# Editing a nanobody against the repressor DicA

The target is DicA, a transcriptional repressor from bacteria of the family Pasteurellaceae. The site in question combines helix surfaces with the loops next to them.

Target sequence: MSKLSVTETDRFIGKRIQQKRKELGFSAAELSEQIGIAQQQLSRYERGENKINVAHLVGIATALNTEIGWFFIDCISDQKTNNKRKFIPVAEDSIRDRLYTHLDRLSADKKRGLLVFLETIL

Starting nanobody: QVQLVESGGGLVQAGGSLRLSCAASGSLSSFARLGWYRQAPGKERELVAAIIVGNDNPYYADSVKGRFTISRDNAKNTVYLQMNSLKPEDTAVYYCAAFDGSSQEKYWGQGTQVTVSS

Co-folded model of the target and the binder:
């Protein structure tokens, strides 16, 4: 028995990794080398056999020049029927605290990217 | 069918520079990815530098970062590899590659020899 079981989410993300990799003409060896992981580890991610490390997914998204959200599309779209509403904290202070927590965890480069995005939608 | 033709290879002394060119028979903007590979004798072909079309941030292998620059000229349908501070370890046949995302075809040039003498 594996120590950690994969989820449907890992399988959906893995399929999208492989799809984008092939669309851009990367071999598994090329992508794995570029992001600094073993080729077998990338292959297991793509087949949904391992839980996907978030730092590796960020590296994959960067290497494939693809917004990270693209890899989650089937997870979000394929959620239960009638999932038009998402949980949003009731209090504005709770929302602000959650946003600041995420900001504290971002690298400088990612903070800069988020800032550009926020300025685009305002 | 797209044809890729490399030029600019040759013999150069260590520390020197070369600029490789890769002329394409079709528009470069129709490809998803463009790159330069190299293969030294007895070794596997390796990626040296690549551009994903629509992204201004090229990829470089660690062994060439800071010394090589990939660029393109869409008006001339040409991909370039500027190679500076060349080392004997850079000796290889250099190949231009282009990948068509819609057909998933990968096109290769014939290769151009680069030899760096010490």
């Amino acid at each position: 028995m594996s120590k950690l079981s994969v989820t449907e989410t890992d399988r959906f993300i893995g399929k999208r990794i492989q799809q984008k990799r092939k669309e851009l003409g990367f071999s598994a060896a090329e992508l794995s080398e570029q992001i600094g992981i073993a080729q077998q580890q990338l292959s297991r991610y793509e087949r949904g056999e391992n839980k996907i490390n978030v730092a590796h997914l960020v590296g994959i998204a960067t290497a494939l020049n693809t917004e990270i959200g693209w890899f989650f599309i089937d997870c979000i779209s394929d959620q239960k029927t009638n999932n038009k509403r998402k949980f949003i904290p009731v209090a504005e202070d709770s929302i602000r605290d959650r946003l600041y927590t995420h900001l504290d965890r971002l690298s400088a480069d990612k903070k800069r990217g988020l800032l550009v995005f926020l300025e685009t939608i305002l | 069918q797209v044809q890729l033709v490399e030029s600019g290879g040759g013999l150069v002394q260590a520390g020197g520079s070369l600029r490789l060119s890769c002329a394409a028979s079709g528009s470069l903007s129709s490809f998803a990815r463009l790159g330069w590979y190299r293969q030294a004798p007895g070794k596997e072909r390796e990626l040296v530098a690549a551009i994903i079309v629509g992204n201004d941030n090229p990829y470089y292998a660690d062994s060439v970062k800071g010394r090589f620059t990939i660029s393109r000229d869409n008006a001339k349908n040409t991909v370039y590899l500027q190679m500076n501070s060349l080392k004997p370890e850079d000796t290889a046949v250099y190949y231009c590659a282009a990948f068509d995302g819609s057909s998933q075809e990968k096109y290769w040039g014939q290769g151009t020899q680069v030899t760096v003498s010490s």

Residues are numbered sequentially along each chain, not by an antibody scheme. All structures and binding outcomes here are computed, not measured.

In the starting model, the nanobody's first binding loop, CDR1, sets Ala32 against the target's Leu24, while Arg33 reaches target Gly25, Phe26 and Glu30. Framework Tyr37 also hydrogen-bonds to that glutamate. In CDR2, Ile52 lies against target Leu24, Phe26, Leu64 and Asn65, Asn55 bonds to that asparagine, and Tyr59 meets target Gln34. Phe99 of CDR3 covers the target from Lys22 to Gly25.

Each trial edits the working design, meaning the best so far, and is compared with it.

## Trial 1: N57H

Asn57 in CDR2 has no steady contact with the target. What does a larger, aromatic histidine do here?

Result: The edit is predicted to weaken binding and is dropped. The variant cannot be placed reliably, so contacts offer no explanation.

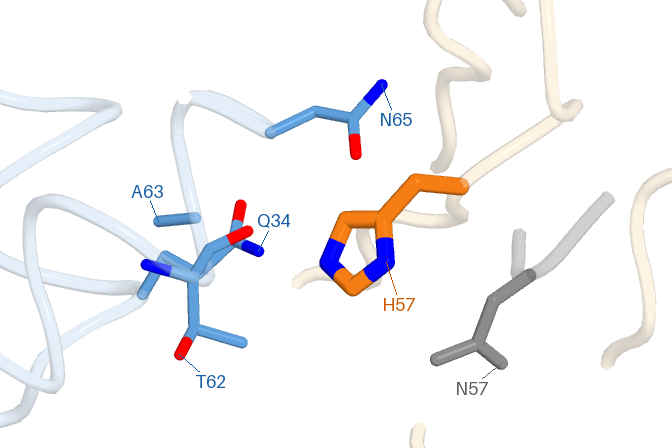
N57H, with the old side chain gray, the new one orange, and target Gln34, Thr62, Ala63 and Asn65 blue. Throughout, dashed lines are the polar contacts of just the one model drawn; the text follows the consensus of the predictions, so the two can differ.

## Trial 2: G101S

Gly101 in CDR3 only grazes the target's Glu23. What happens when it becomes serine?

Result: Binding is predicted to strengthen, and G101S joins the working design. Ser101 rests against Glu23 and hydrogen-bonds to its backbone. A small polar side chain probably turns a glancing contact into an anchor.

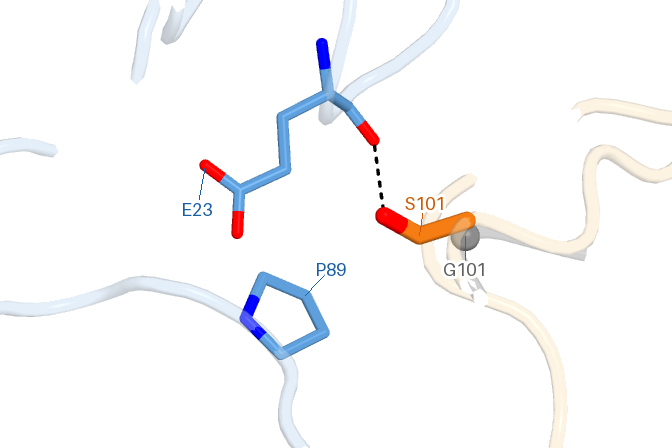
G101S near target Glu23 and Pro89, with the old binder overlaid on the new pose.

## Trial 3: Y59T+F99Y

The binder's Tyr59 leans on target Gln34, and its Phe99 on target Leu24 and Gly25. What if the first shrinks to threonine while the second gains a hydroxyl?

Result: The pair is predicted to impair binding severely and is discarded. No dependable pose emerges. Losing one ring or making the other more polar could be responsible, but the effects cannot be separated.

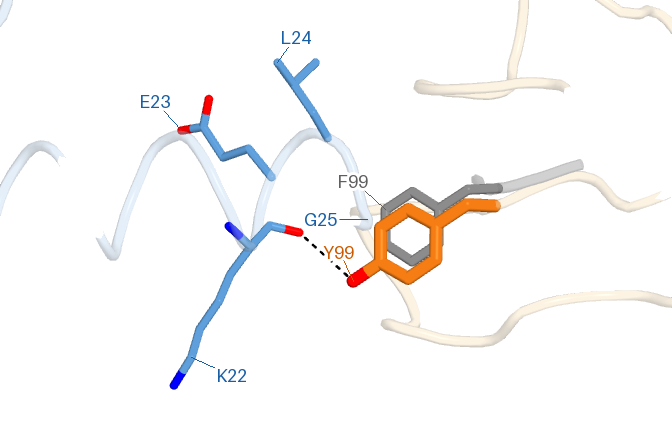
F99Y beside target Lys22, Glu23, Leu24 and Gly25.

## Trial 4: N57H

The binder's Asn57 still lacks a stable partner on the target. How does histidine fare with Ser101 now in the nanobody?

Result: It is predicted to weaken binding greatly, so asparagine stays. The modelled complex is again too uncertain to show why.

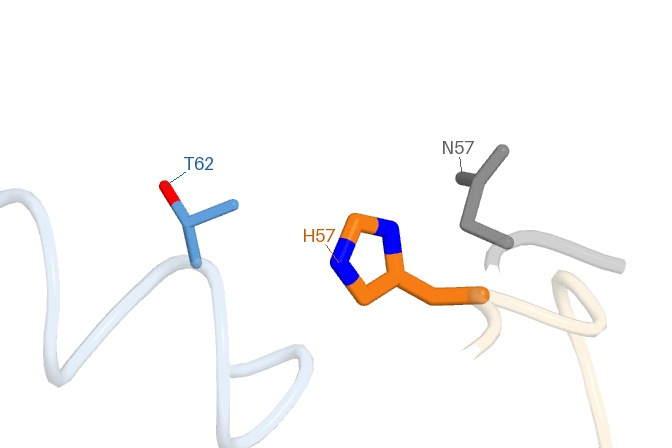
N57H near target Thr62.

## Trial 5: R33Q

Arg33 in CDR1 touches the target's Leu24 and Phe26, hydrogen-bonds to its Gly25 backbone and forms a salt bridge with its Glu30. What does uncharged glutamine change?

Result: Predicted binding is about the same, and the working design keeps arginine. Gln33 bonds to the backbone of Leu24 and Gly25 and still touches Phe26. The salt bridge goes, along with the binder's Tyr37 bond to Glu30 and its Ile52 contact with Leu24. In exchange, binder Leu47 and Ala50 meet Phe26, and binder Val53 makes a backbone hydrogen bond with target Asn65. Gains and losses seem to cancel.

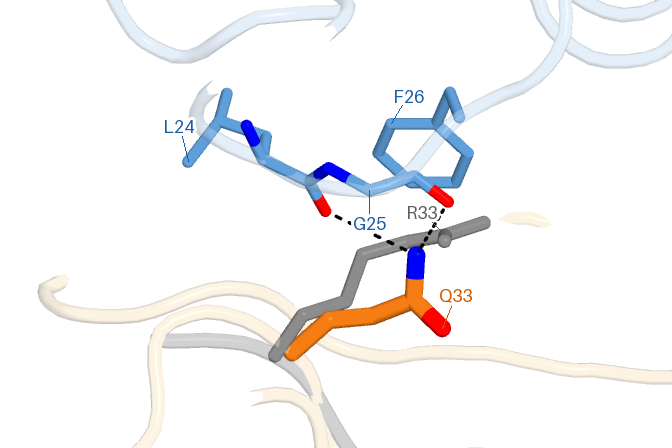
R33Q with target Leu24, Gly25 and Phe26, the old binder overlaid on the new pose.

## Trial 6: Y59L+F99V

The binder's Tyr59 contacts target Gln34, while its Phe99 covers target Leu24 and Gly25. What if these rings become leucine and valine?

Result: This combination is predicted to weaken binding sharply and is not kept. It yields no trustworthy pose. Hydrophobic character alone may be insufficient at one or both positions, though neither edit is isolated.

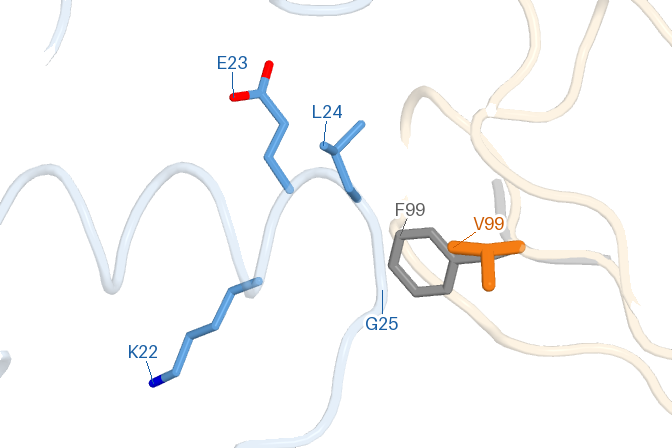
F99V overlaid on the earlier pose, with target Lys22, Glu23, Leu24 and Gly25.

## Trial 7: K106R

Lys106 in CDR3 forms a salt bridge with the target's Glu30. Does arginine, which is also positive, behave differently?

Result: The swap is predicted to improve binding and is carried forward. Arg106 hydrogen-bonds to the target's Gly25 backbone in place of the salt bridge. Its longer side chain and broad guanidinium group may reach that backbone more easily.

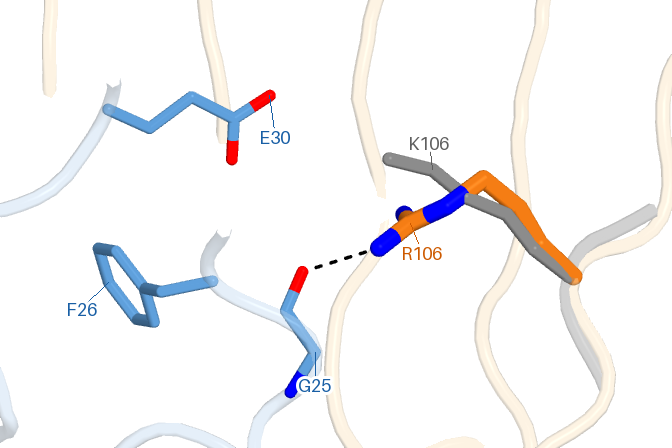
K106R with target Gly25, Phe26 and Glu30.

## Trial 8: Q104E

Gln104 in CDR3 hydrogen-bonds to the backbone of the target's Lys22. What comes of glutamate, similar in shape but negatively charged?

Result: Glutamate is predicted to impair binding, so Gln104 remains. Glu104 holds no lasting contact, and the binder's Ser101 loses its bond to target Glu23. The likely cause is that a carboxylate, unlike an amide, cannot donate a hydrogen bond to a backbone carbonyl.

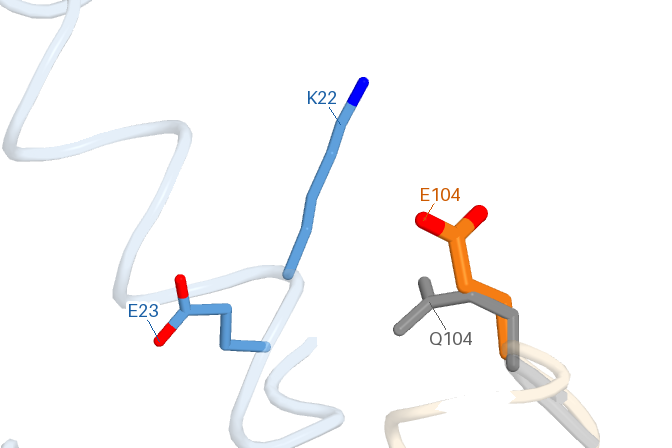
Q104E near target Lys22 and Glu23.

## Trial 9: R33L

The binder's Arg33 combines polar links to target Gly25 and Glu30 with packing against target Leu24 and Phe26. How does nonpolar leucine compare?

Result: Binding is predicted to weaken greatly, and the edit is rejected. No reliable pose is found. Leucine's side chain cannot hydrogen-bond to the target backbone as arginine and glutamine do, which may explain the loss.

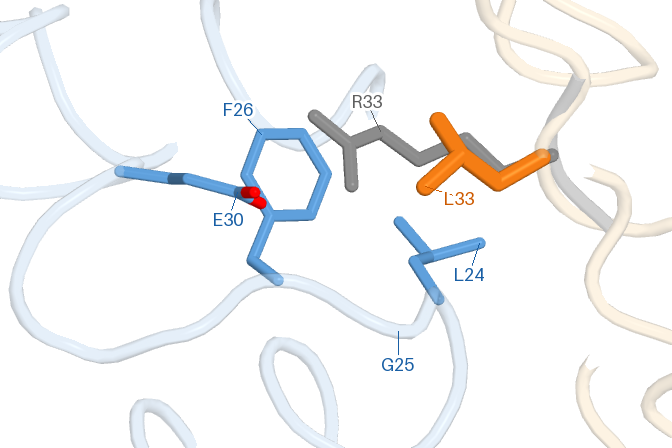
R33L overlaid on the earlier pose, with target Leu24, Gly25, Phe26 and Glu30.

## Trial 10: Y59Q

Tyr59 in CDR2 rests on the target's Gln34. What does a flexible glutamine do in its place?

Result: The edit is predicted to leave binding essentially unchanged, and tyrosine is retained. Gln59 touches target Phe26 and Gln34, and hydrogen-bonds to Gln34 and the target's Glu30 backbone. These contacts plausibly compensate for the ring, which appears dispensable.

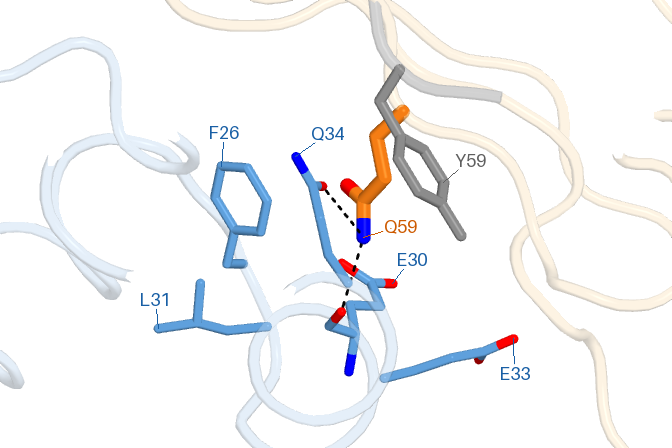
Y59Q among target Phe26, Glu30, Leu31, Glu33 and Gln34.

## Trial 11: N55K+S101H

The binder's Asn55 lies against target Asn65, and its Ser101 bonds to the backbone of target Glu23. What follows from enlarging them to lysine and histidine?

Result: Together they are predicted to impair binding, and neither is kept. Lys55 still meets Asn65, but His101 only brushes Glu23. The binder also loses its Ile52 contact with Asn65 and its Gln104 bond to target Lys22. A loosened CDR3 is a plausible cause, although lysine may contribute.

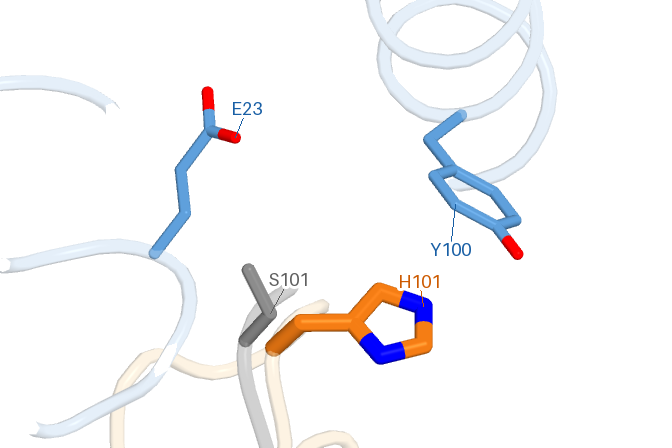
S101H near target Glu23 and Tyr100, with the old binder overlaid on the new pose.

## Trial 12: R106P

Arg106 in CDR3 bonds to the target's Gly25 backbone. What is the effect of a rigid proline?

Result: Proline is predicted to weaken binding drastically, so arginine stays. The variant's placement is uncertain, but proline cannot donate a hydrogen bond and may also distort the loop.

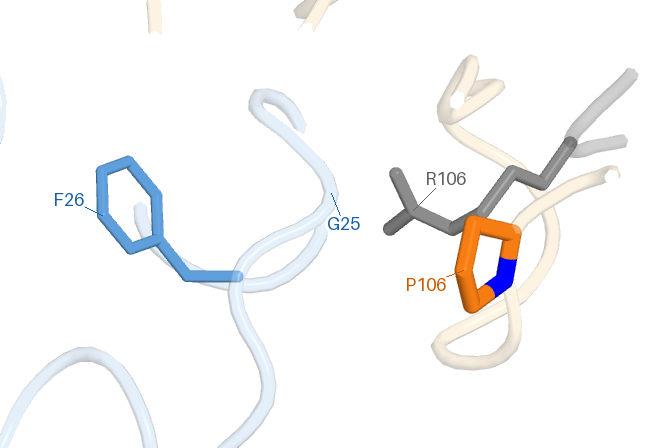
R106P beside target Gly25 and Phe26.

## Trial 13: R33D

The binder's Arg33 spans target Leu24 to Phe26 and pairs with target Glu30. What if aspartate reverses its charge?

Result: The reversal is predicted to impair binding heavily and is set aside. No convincing pose results. Aspartate is short, has no side-chain donor for the target backbone and would probably repel Glu30.

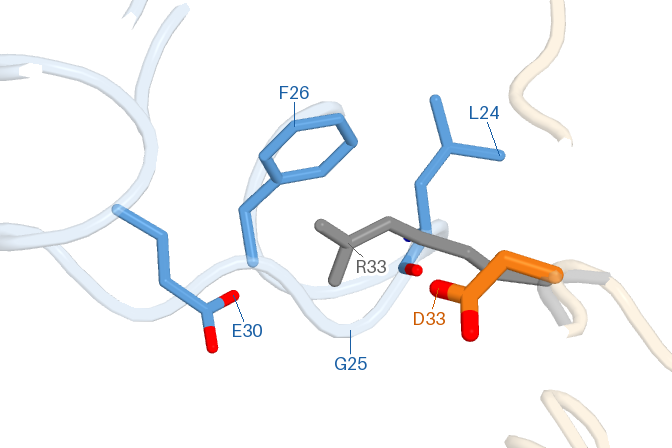
R33D overlaid on the earlier pose, with target Leu24, Gly25, Phe26 and Glu30.

## Trial 14: R33W

Besides its polar links to target Gly25 and Glu30, the binder's Arg33 touches the target's hydrophobic Leu24 and Phe26. How does tryptophan suit that setting?

Result: Binding is predicted to weaken markedly, leaving the working design as it is. With no settled pose, the reason is tentative: the bulky, rigid ring may be unable to fit while aiming its NH at the backbone.

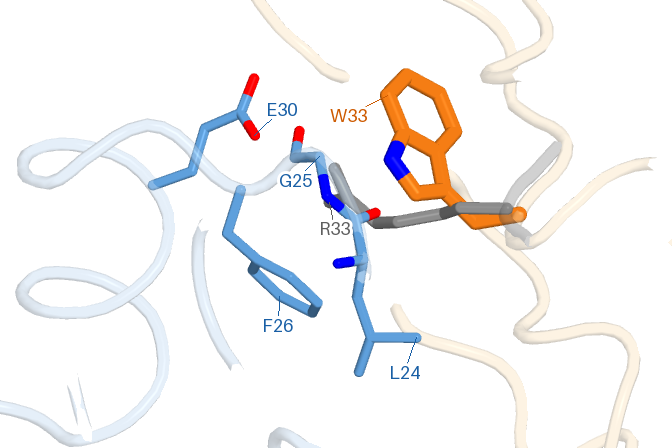
R33W overlaid on the earlier pose, with target Leu24, Gly25, Phe26 and Glu30.

## Trial 15: S101D

Ser101 in CDR3 touches the target's Glu23 and bonds to its backbone. What does aspartate, another compact polar residue, do?

Result: It is predicted to impair binding severely, and serine is kept. The complex cannot be modelled with confidence. Replacing a hydroxyl donor with a negative charge beside a glutamate probably costs the bond and adds repulsion.

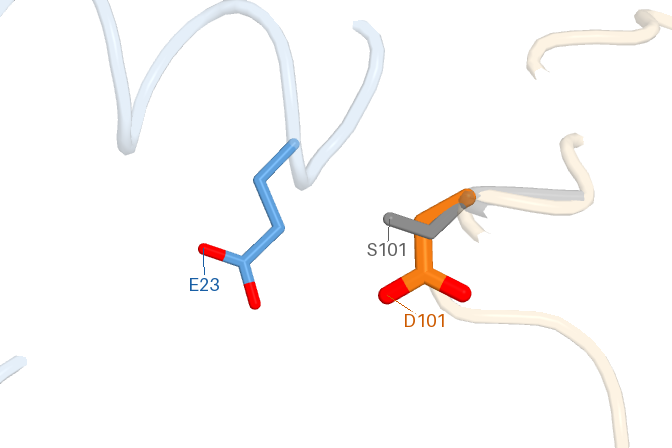
S101D overlaid on the earlier pose, with target Glu23.

## Trial 16: N55H

Asn55 in CDR2 sits against the target's Asn65. Does a histidine ring make a difference?

Result: Little change in binding is predicted, and asparagine remains. His55 touches the same target residue, suggesting that this position tolerates some variation in shape.

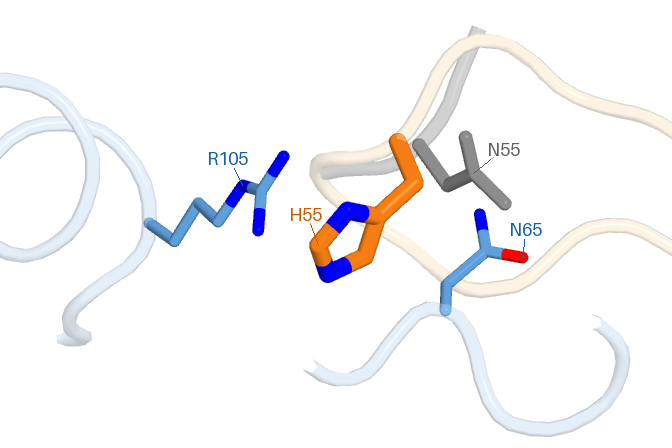
N55H near target Asn65 and Arg105, with the old binder overlaid on the new pose.

## Trial 17: R33Q+N57H

The binder's Arg33 engages target Leu24, Gly25, Phe26 and Glu30, while its Asn57 has no regular partner. What happens when glutamine and histidine arrive together?

Result: The pair is predicted to strengthen binding, and both edits enter the working design. Gln33 bonds to the backbone of Leu24 and Gly25 and touches Phe26. His57 bonds to the target's Thr62 backbone and lies against its Asn65. Binder Leu47 and Ala50 meet Phe26, binder Asn55 trades packing for a hydrogen bond with Asn65, and binder Tyr37 loses its bond to Glu30.

Separately, R33Q is predicted to be neutral and N57H harmful, so glutamine may seat the nanobody in a way that accommodates histidine. However, those single edits precede K106R, which could also matter.

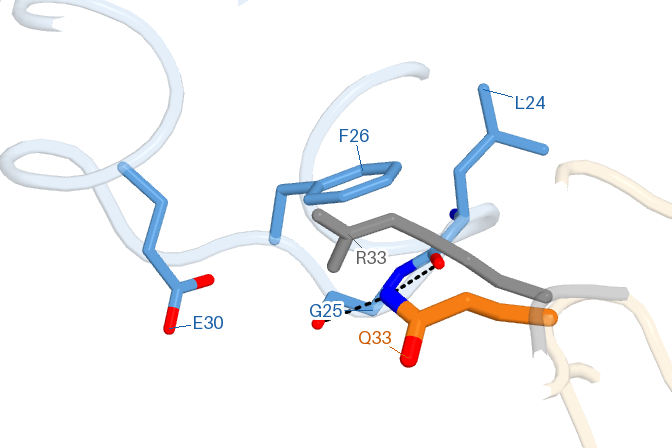
R33Q with target Leu24, Gly25, Phe26 and Glu30.

## The final design: R33Q+N57H+G101S+K106R

The best design overall is predicted to bind far more strongly than the starting nanobody, and its interface is modelled with confidence.

Final sequence: QVQLVESGGGLVQAGGSLRLSCAASGSLSSFAQLGWYRQAPGKERELVAAIIVGNDHPYYADSVKGRFTISRDNAKNTVYLQMNSLKPEDTAVYYCAAFDSSSQERYWGQGTQVTVSS

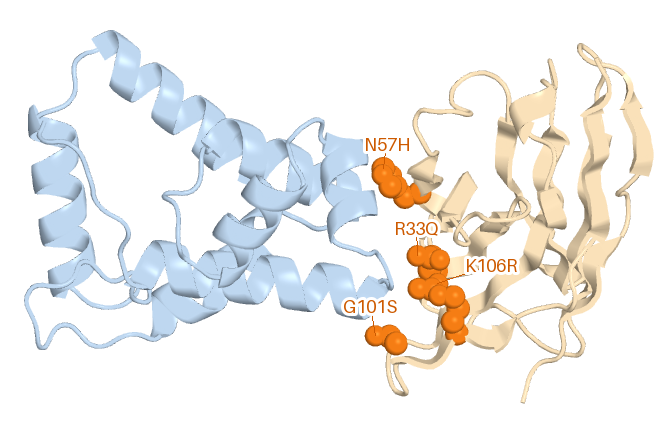
The final complex, with the target pale blue, the binder pale orange and side chains that differ from the start as orange spheres.

## What DicA wants from a binder

The predictions favor hydrophobic cover for the target's Leu24 and Phe26, supplied by binder Ala32, Leu47, Ala50, Ile52 and Phe99. Around that patch, they favor side chains that donate hydrogen bonds to the target backbone from Lys22 to Gly25. In the binder, that means glutamine or arginine at 33, a small serine at 101, glutamine at 104 and arginine at 106. Salt bridges to target Glu30 appear replaceable.

Near target Thr62 and Asn65, binder His57 is favored only in the design that also carries Gln33 and Arg106. Binder position 55 accepts asparagine or histidine, and 59 accepts tyrosine or glutamine.

The predictions argue against acidic residues at binder positions 33, 101 and 104, leucine or tryptophan at 33, and proline at 106. Keeping Phe99 is prudent, although its replacements are only tested alongside edits at 59.